A binder for this YlbF family regulator from Bacillota faces a largely helical surface where oily side chains lie among polar and charged ones. Covering nonpolar surface is generally favorable, but polar groups that lose their water need new partners.

The target sequence is: MNEDLKNETKAYIDRIKKTDAYVDYLNYKSILERQPELKAQVDAFRRKSFEIQAGHKYGYFNAYENLLNLRSQNNDLLNEAIVKSFLEAELKVSKMLTDILATFAEEVDFDLDFLQE

The starting design, a helical minibinder, is: SKMKILLVLLIIAKIAIQAHGGKGAEKQAKKLTKLEKKIKKDGDEKVQQNQSELIQILAEYLEKNKDDSDNPNIKVVRLIYTLVAKQYDDAVMN

This is the structural model for those sequences.
């Protein structure tokens, strides 16, 4: 990649990391990391959520109910103030990154349809 | 629109899988092409169902290539997988 474009890309990513959404995410992540047992529980919950959505055995049919059950089984964990704040911040960053990728794909106007055969 | 966003994420993941060329790349890319046509046809009506299908296709590729996790294209696939999964989870809870 061109060195100037590489540097500009890095500067843009640094600016993303300075947004309120990303700073909040990093702050809550840091607080959670200082509580190893709580962090382990949050990470186990996050892994199970992704495994349910992957649908290895039952596909999308069971994902909705299984996700509701997972949250019900972890109600106390999800009501911990720092856990709630972290997961909300993670979601905001996820939405921001999605919007950035969508904008980039639209504005770059690169022909991607040639791969559809 | 939600359909447009999903198409963008799918296309980025398909390009990354094809560039990676790992185990099952051709098979998963064909599944993504089929899903792409379905999303264009369905529009916004079946976004959650199509999100779930995208998640499953990407998860399978990531599992088959779990030993190559440092590859830049695998990192892209993992990012797209995470973003779609977060959107699906958010929609289920709201």
């Amino acid at each position: 990649m061109n060195e100037d474009l590489k540097n500009e890309t890095k500067a843009y990513i640094d600016r993303i990391k300075k947004t309120d959404a990303y700073v909040d995410y990093l702050n809550y992540k840091s607080i959670l990391e200082r509580q190893p047992e709580l962090k382990a529980q949050v990470d186990a919950f996050r892994r199970k959520s992704f495994e349910i959505q992957a649908g290895h055995k039952y596909g999308y049919f069971n994902a909705y109910e299984n996700l509701l059950n997972l949250r019900s089984q972890n109600n106390d964990l999800l009501n911990e103030a720092i856990v709630k704040s972290f997961l909300e911040a993670e979601l905001k960053v996820s939405k921001m990154l999605t919007d950035i990728l969508a904008t980039f794909a639209e504005e770059v106007d690169f022909d991607l349809d040639f791969l559809q055969e | 629109s939600k359909m447009k966003i999903l198409l963008v994420l799918l296309i980025i993941a398909k390009i990354a899988i094809q560039a990676h060329g790992g185990k099952g790349a051709e098979k998963q890319a064909k599944k993504l092409t089929k899903l792409e046509k379905k999303i264009k046809k369905d529009g916004d009506e079946k976004v959650q169902q199509n999100q779930s299908e995208l998640i499953q296709i990407l998860a399978e590729y990531l599992e088959k290539n779990k030993d190559d996790s440092d590859n830049p294209n695998i990192k892209v696939v993992r990012l797209i997988y995470t973003l779609v999964a977060k959107q699906y989870d958010d929609a289920v809870m709201n």

Every structure and binding change described here is computed by a predictive model rather than measured. Each trial edits the template, meaning the best design so far. Edited residues are always the binder's, and the residues they touch are the target's.

Trial 1 makes Ile5Lys in helix 1, where isoleucine grazes target Thr98 and Ala102. Predicted affinity is neither gained nor lost. The lysine rests against Thr98 and forms a salt bridge with Asp99, which may only repay the cost of partly dehydrating both charges.

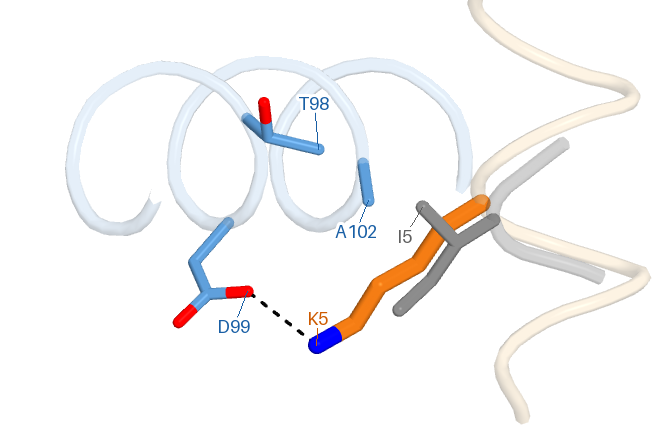
Ile5Lys is shown with the old side chain gray, the new one orange, and target Thr98, Asp99 and Ala102 blue. These views use one predicted model apiece and draw its polar contacts as dashes; a bond that most other predictions lack is treated as absent in the text.

Trial 2 pairs Leu83Glu with Tyr88Phe in helix 4. The leucine touches target Ser94 and Leu97, and the tyrosine Gln53, Ala63 and Leu67. Predicted binding trails the template's by far. No reliable pose emerges, so burying a charge beside Leu97 is only a plausible cause, and the lost hydroxyl may also matter.

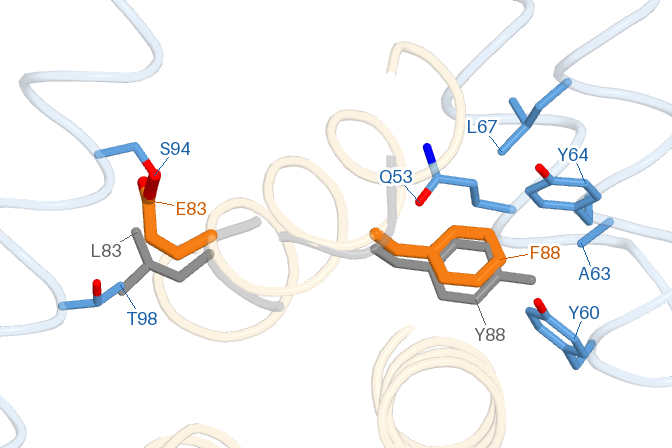
Tyr88Phe and Leu83Glu are shown with target Gln53, Ala63, Leu67 and Ser94.

Trial 3 combines Ser52Val, Thr82Trp, Ala85His and Met93Asn. Ser52 contacts target Tyr60, Thr82 and Ala85 meet Phe50, and Met93 meets Arg71. The binder is expected to attach about as firmly as before. Trp82, His85 and Asn93 hydrogen-bond to Glu90, Gln53 and Arg71 respectively, but losses at target Tyr60, Leu112 and Gln116 may offset this.

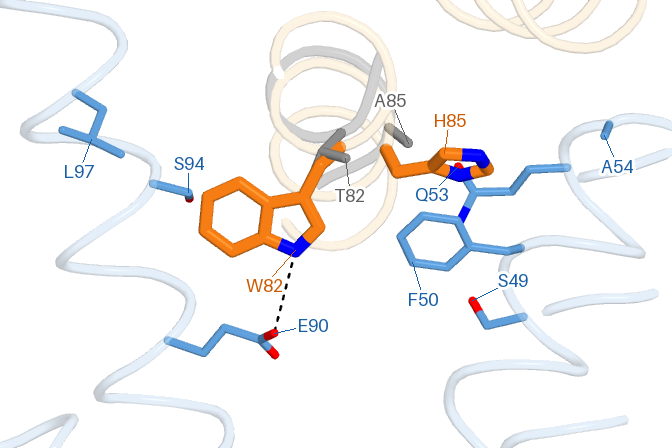
Ala85His and Thr82Trp are shown with target Phe50, Gln53 and Glu90.

Trial 4 makes Leu83Thr, shortening the side chain against target Ser94 and Leu97. The modelled grip is about as tight as the template's. The pose shifts, with a backbone hydrogen bond to Ser94 and binder Leu9 reaching target Leu101, perhaps compensating for lost packing.

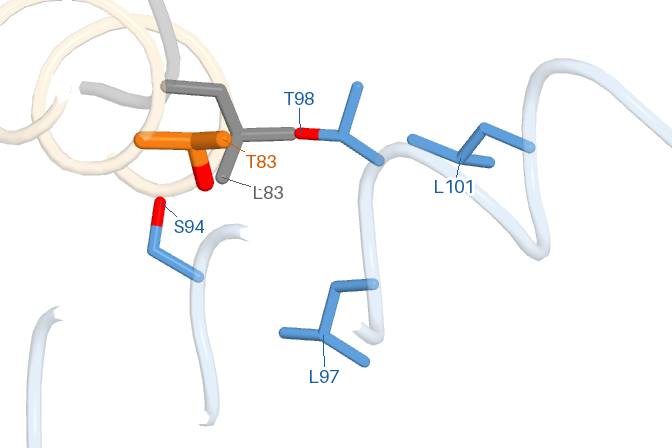
Leu83Thr is shown with target Ser94, Leu97 and Leu101.

Trial 5 makes Glu36Leu and Gln49Glu. Glu36 hydrogen-bonds to target Gln116, and Gln49 lies against Tyr60. Computed affinity is essentially unchanged. Leu36 still touches Gln116, while Glu49 has no lasting partner, suggesting that neither original interaction contributes much.

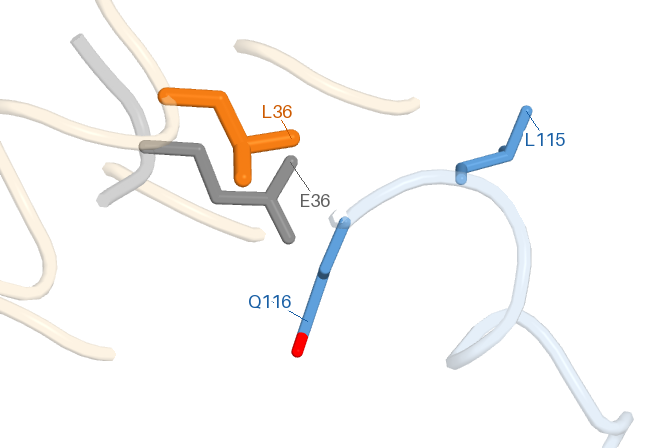
Glu36Leu is shown with target Leu115 and Gln116.

Trial 6 makes Gln18Phe and Lys40Leu, at residues that skim target Leu115 and Gln116 respectively. Predicted binding resembles the template's. Neither replacement holds a contact, so the added nonpolar surface probably goes unused.

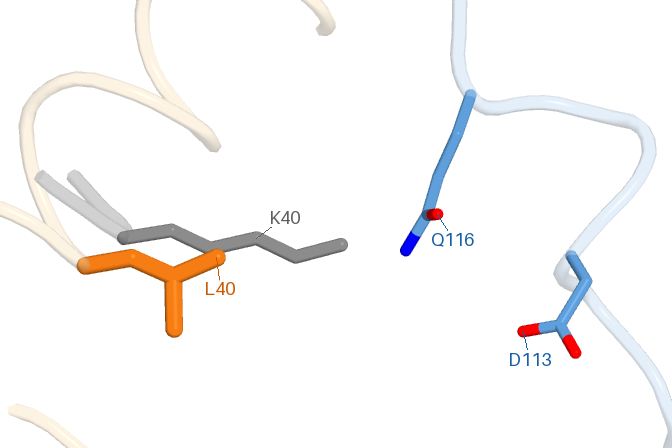
Lys40Leu is shown with target Asp113 and Gln116.

Trial 7 makes Asp89Gln in helix 4, where aspartate forms a salt bridge with target Arg71. The binder is predicted to attach far more firmly, and this variant becomes the template. Gln89 hydrogen-bonds to target Ser49, binder Met93 gains packing against Phe45 and Leu70, and binder Ala85 gains a backbone hydrogen bond to Gln53. A longer, neutral amide probably suits these partly oily surroundings because it is cheaper to bury than a carboxylate.

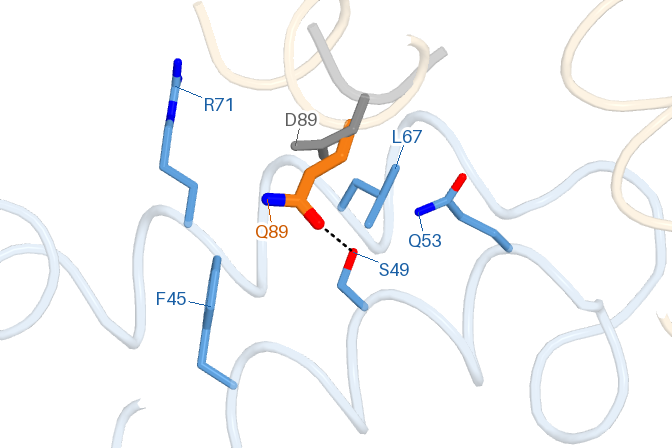
Asp89Gln is shown with target Phe45, Ser49 and Arg71.

Trial 8 combines Ile55Leu, Tyr88Glu, Asp90Gly and Met93Glu. Ile55 touches target Gln53, Tyr88 touches Gln53 and Leu67, Asp90 meets Leu91, and Met93 nestles among Phe45, Leu67, Leu70 and Arg71. The modelled grip is far looser than the template's. Glu88 hydrogen-bonds to Gln53 and Glu93 pairs with Arg71, but the methionine's hydrophobic contacts disappear, as does the bond from binder Gln89 to Ser49. Charge in this oily patch is a likely cause, though no edit is isolated.

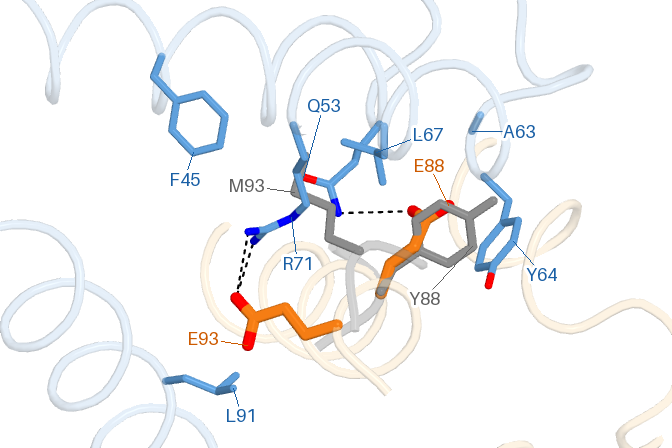
Met93Glu and Tyr88Glu are shown with target Phe45, Gln53, Leu67 and Arg71.

Trial 9 makes Met93Phe within that same cluster of target Phe45, Leu67, Leu70 and Arg71. Predicted affinity holds level. The ring keeps all these partners except Leu70, suggesting that another large nonpolar side chain can do the methionine's job.

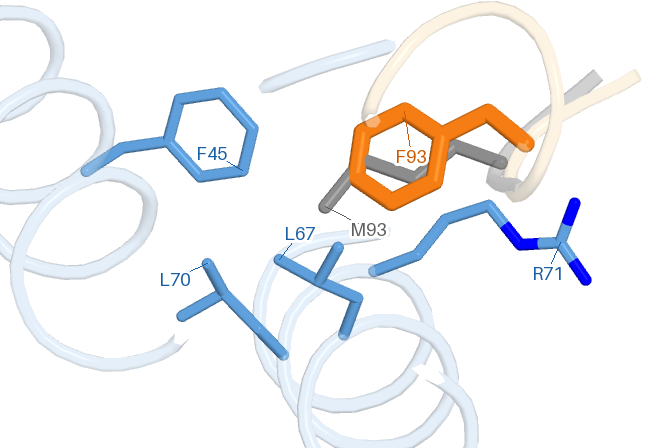
Met93Phe is shown with target Phe45, Leu67, Leu70 and Arg71.

Trial 10 makes Asp90His, where aspartate leans on target Leu91. Computed binding is similar to the template's. Histidine keeps that contact, so a negative charge seems unnecessary here.

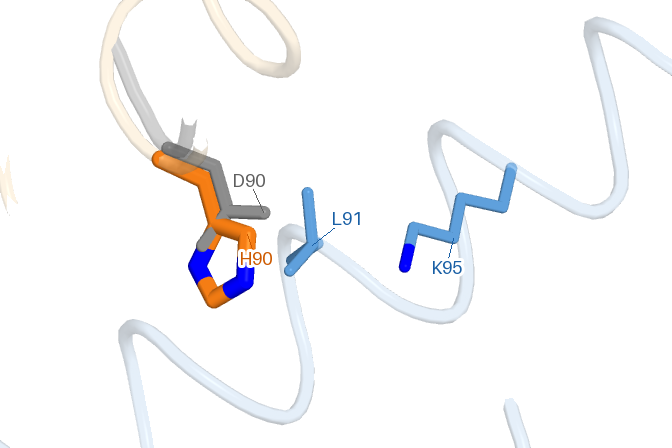
Asp90His is shown with target Leu91 and Lys95.

Trial 11 makes Gln56Met in helix 3, where glutamine contacts target Tyr60. The binder is expected to attach with much the same firmness. Methionine settles against Gly55 instead, apparently an even trade.

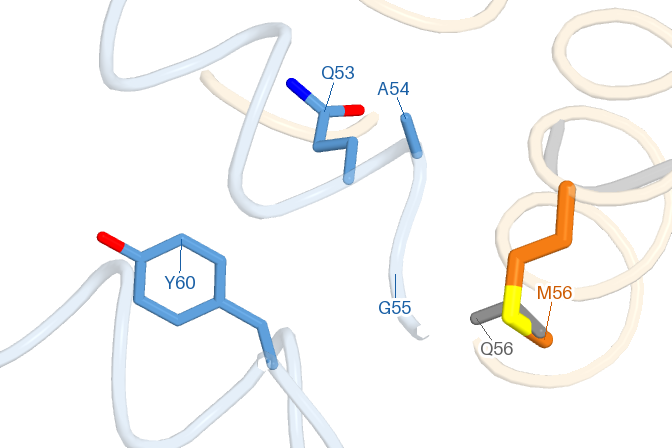
Gln56Met is shown with target Gly55 and Tyr60.

Trial 12 makes Lys40Ile and Tyr81Leu. The lysine brushes target Gln116, and the tyrosine rests on Phe50. The predicted grip stays about as tight. Ile40 reaches Leu115 and Leu81 still covers Phe50, so position 81 appears not to need a ring.

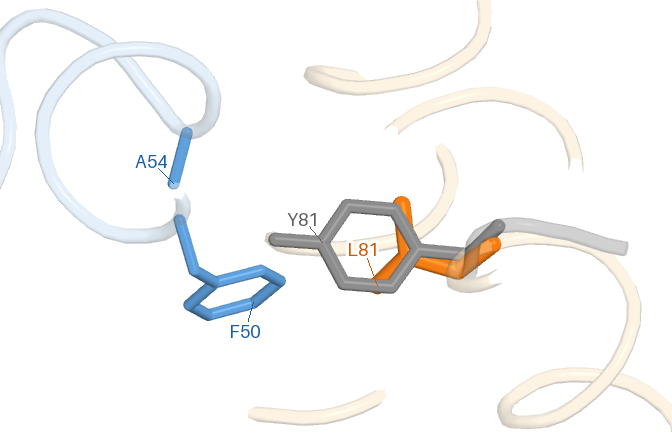
Tyr81Leu is shown with target Phe50 and Ala54.

Trial 13 makes Leu9Tyr and Thr82Lys. The leucine sits against target Thr98 and Leu101, and the threonine against Phe50. Predicted affinity drops. Tyr9 hydrogen-bonds to Thr98 but leaves Leu101, and Lys82 hardly reaches Phe50. Poorer nonpolar packing at either position could be responsible.

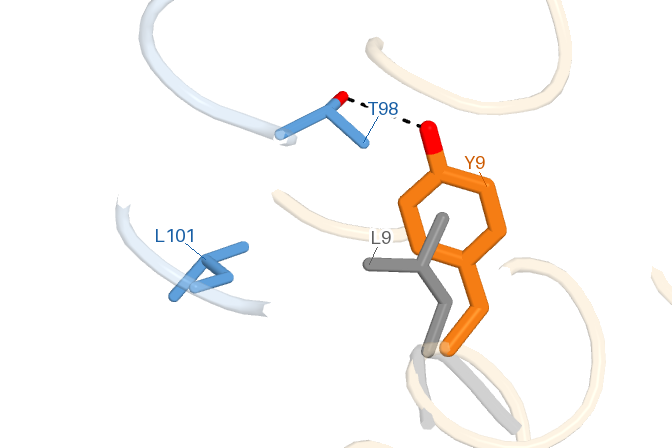
Leu9Tyr is shown with target Thr98 and Leu101.

Trial 14 makes Gln89Ile and Val92Glu. The glutamine bonds to target Ser49, and the valine lies among Tyr64, Leu67 and Leu68. Computed binding falls far behind the template's. There is no trustworthy pose to inspect, but isoleucine's side chain cannot hydrogen-bond and glutamate brings charge to a hydrophobic patch, so either could hurt.

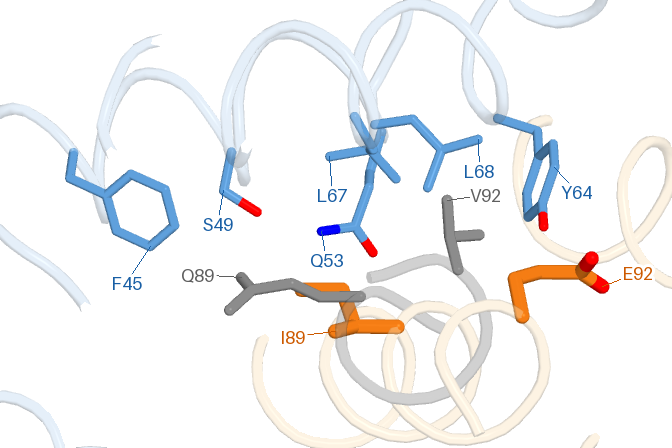
Val92Glu and Gln89Ile are shown with target Ser49, Tyr64, Leu67 and Leu68.

Trial 15 makes Ile12Tyr, where isoleucine only grazes target Leu101. The binder is predicted to attach about as firmly. Tyrosine hydrogen-bonds to the backbone of Leu101 and contacts Ala105, so the contacts do not explain the lack of gain.

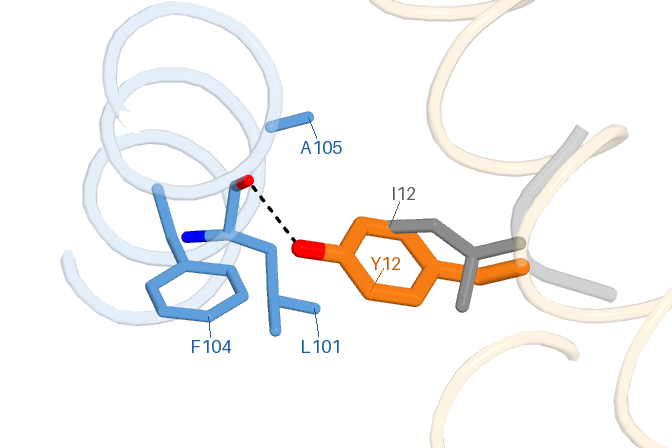
Ile12Tyr is shown with target Leu101, Phe104 and Ala105.

Trial 16 combines Ile5Lys with Ser52Leu. Ile5 lightly touches target Thr98, Asp99 and Ala102, and Ser52 just reaches Ala63. The modelled grip tightens, and both edits join the template. Lys5 pairs with Asp99, while Leu52 fits against Gln53, Tyr60 and Ala63. Ile5Lys alone was neutral on the earlier template, which points toward leucine filling space that serine leaves open, although Ser52Leu is not tested alone.

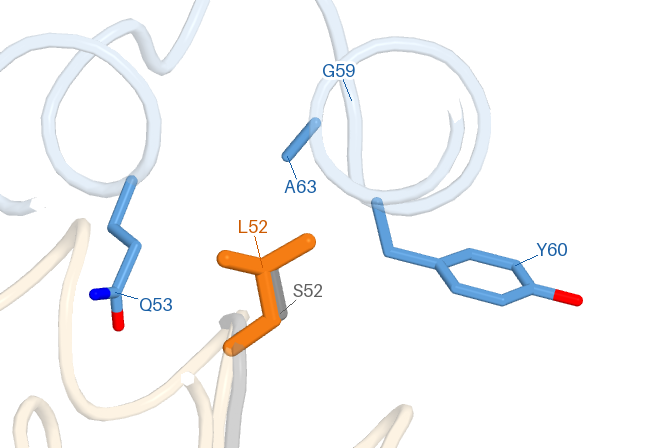
Ser52Leu is shown with target Gln53, Tyr60 and Ala63.

Trial 17 combines Gln49Ile, Gln56Ile, Ala85Ser and Val92Met. Gln49 touches target Tyr60, Gln56 bonds to the Gln53 backbone, Ala85 meets Phe50 and Gln53, and Val92 contacts Tyr64, Leu67 and Leu68. Predicted affinity falls. Both isoleucines touch Tyr60, but Ser85 has no stable contact and Met92 loses Tyr64. Lost hydrogen bonds to Gln53 or a poorer fit of helix 4 may be responsible.

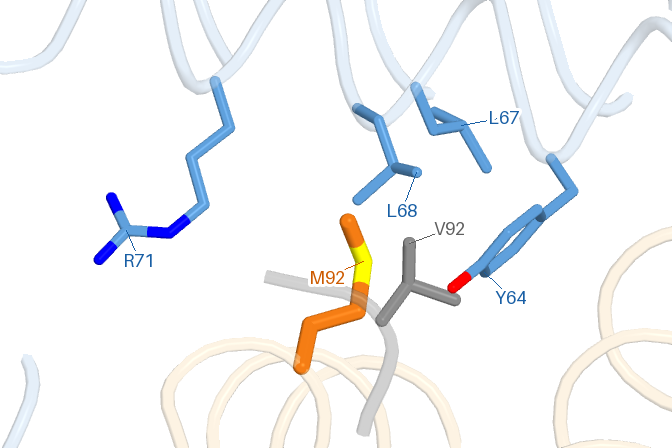
Val92Met is shown with target Tyr64, Leu67 and Leu68.

Trial 18 combines Gln18Phe, Gln49Trp, Tyr81Val and Lys86Leu. Gln18 has no regular partner, Gln49 touches target Tyr60, Tyr81 touches Phe50, and Lys86 pairs with Glu90 while contacting Leu87, Leu91 and Ser94. Predicted binding surpasses the template's, and all four edits are kept. Trp49 spans Tyr60 and Phe61, Val81 stays on Phe50, Leu86 lies against Glu90 and Ser94, and Phe18 remains unengaged. Broader aromatic packing is a plausible reason, but no single edit can take the credit.

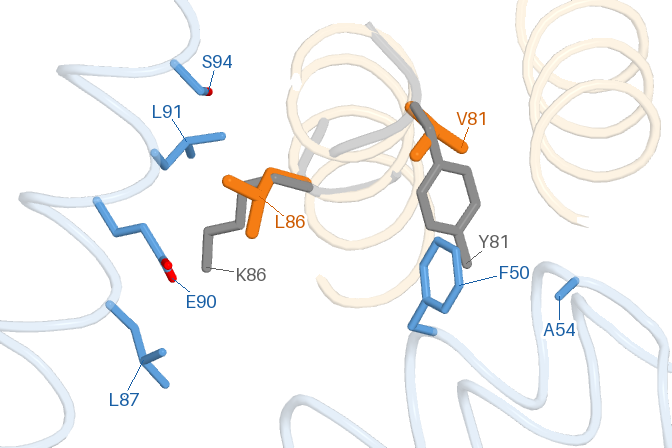
Lys86Leu and Tyr81Val are shown with target Phe50, Glu90 and Ser94.

The best design overall carries Ile5Lys, Gln18Phe, Gln49Trp, Ser52Leu, Tyr81Val, Lys86Leu and Asp89Gln, and is predicted to bind far better than the start.

Its sequence is: SKMKKLLVLLIIAKIAIFAHGGKGAEKQAKKLTKLEKKIKKDGDEKVQWNQLELIQILAEYLEKNKDDSDNPNIKVVRLIVTLVALQYQDAVMN

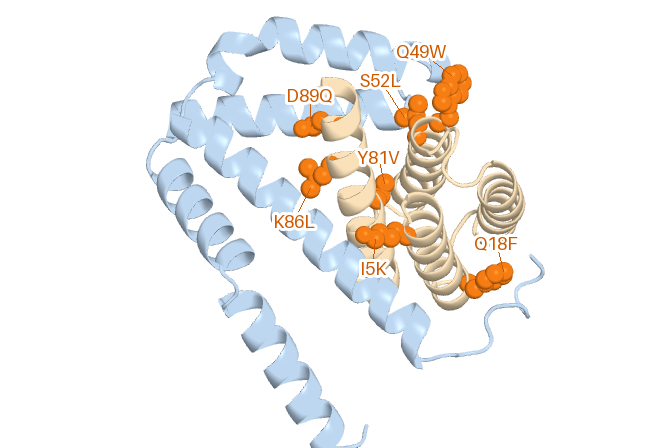
The final complex is shown with the target pale blue, the binder pale orange, and side chains that differ from the start as orange spheres.

The predictions favor an interface carried by binder helix 4. They prefer glutamine at 89 near target Ser49, and accept methionine or phenylalanine at 93 against Phe45 and Leu67. The best designs also keep binder Ala85 on target Phe50, Tyr88 on Gln53 and Leu67, and Val92 among Tyr64, Leu67 and Leu68, though these positions are only edited in groups. With the same caution, the predictions favor large nonpolar side chains at binder 49 and 52, around target Tyr60. They disfavor combinations that put glutamate at binder 83, 88, 92 or 93, or that trade nonpolar packing for polar groups, and an extra hydrogen bond or salt bridge does not by itself promise a gain.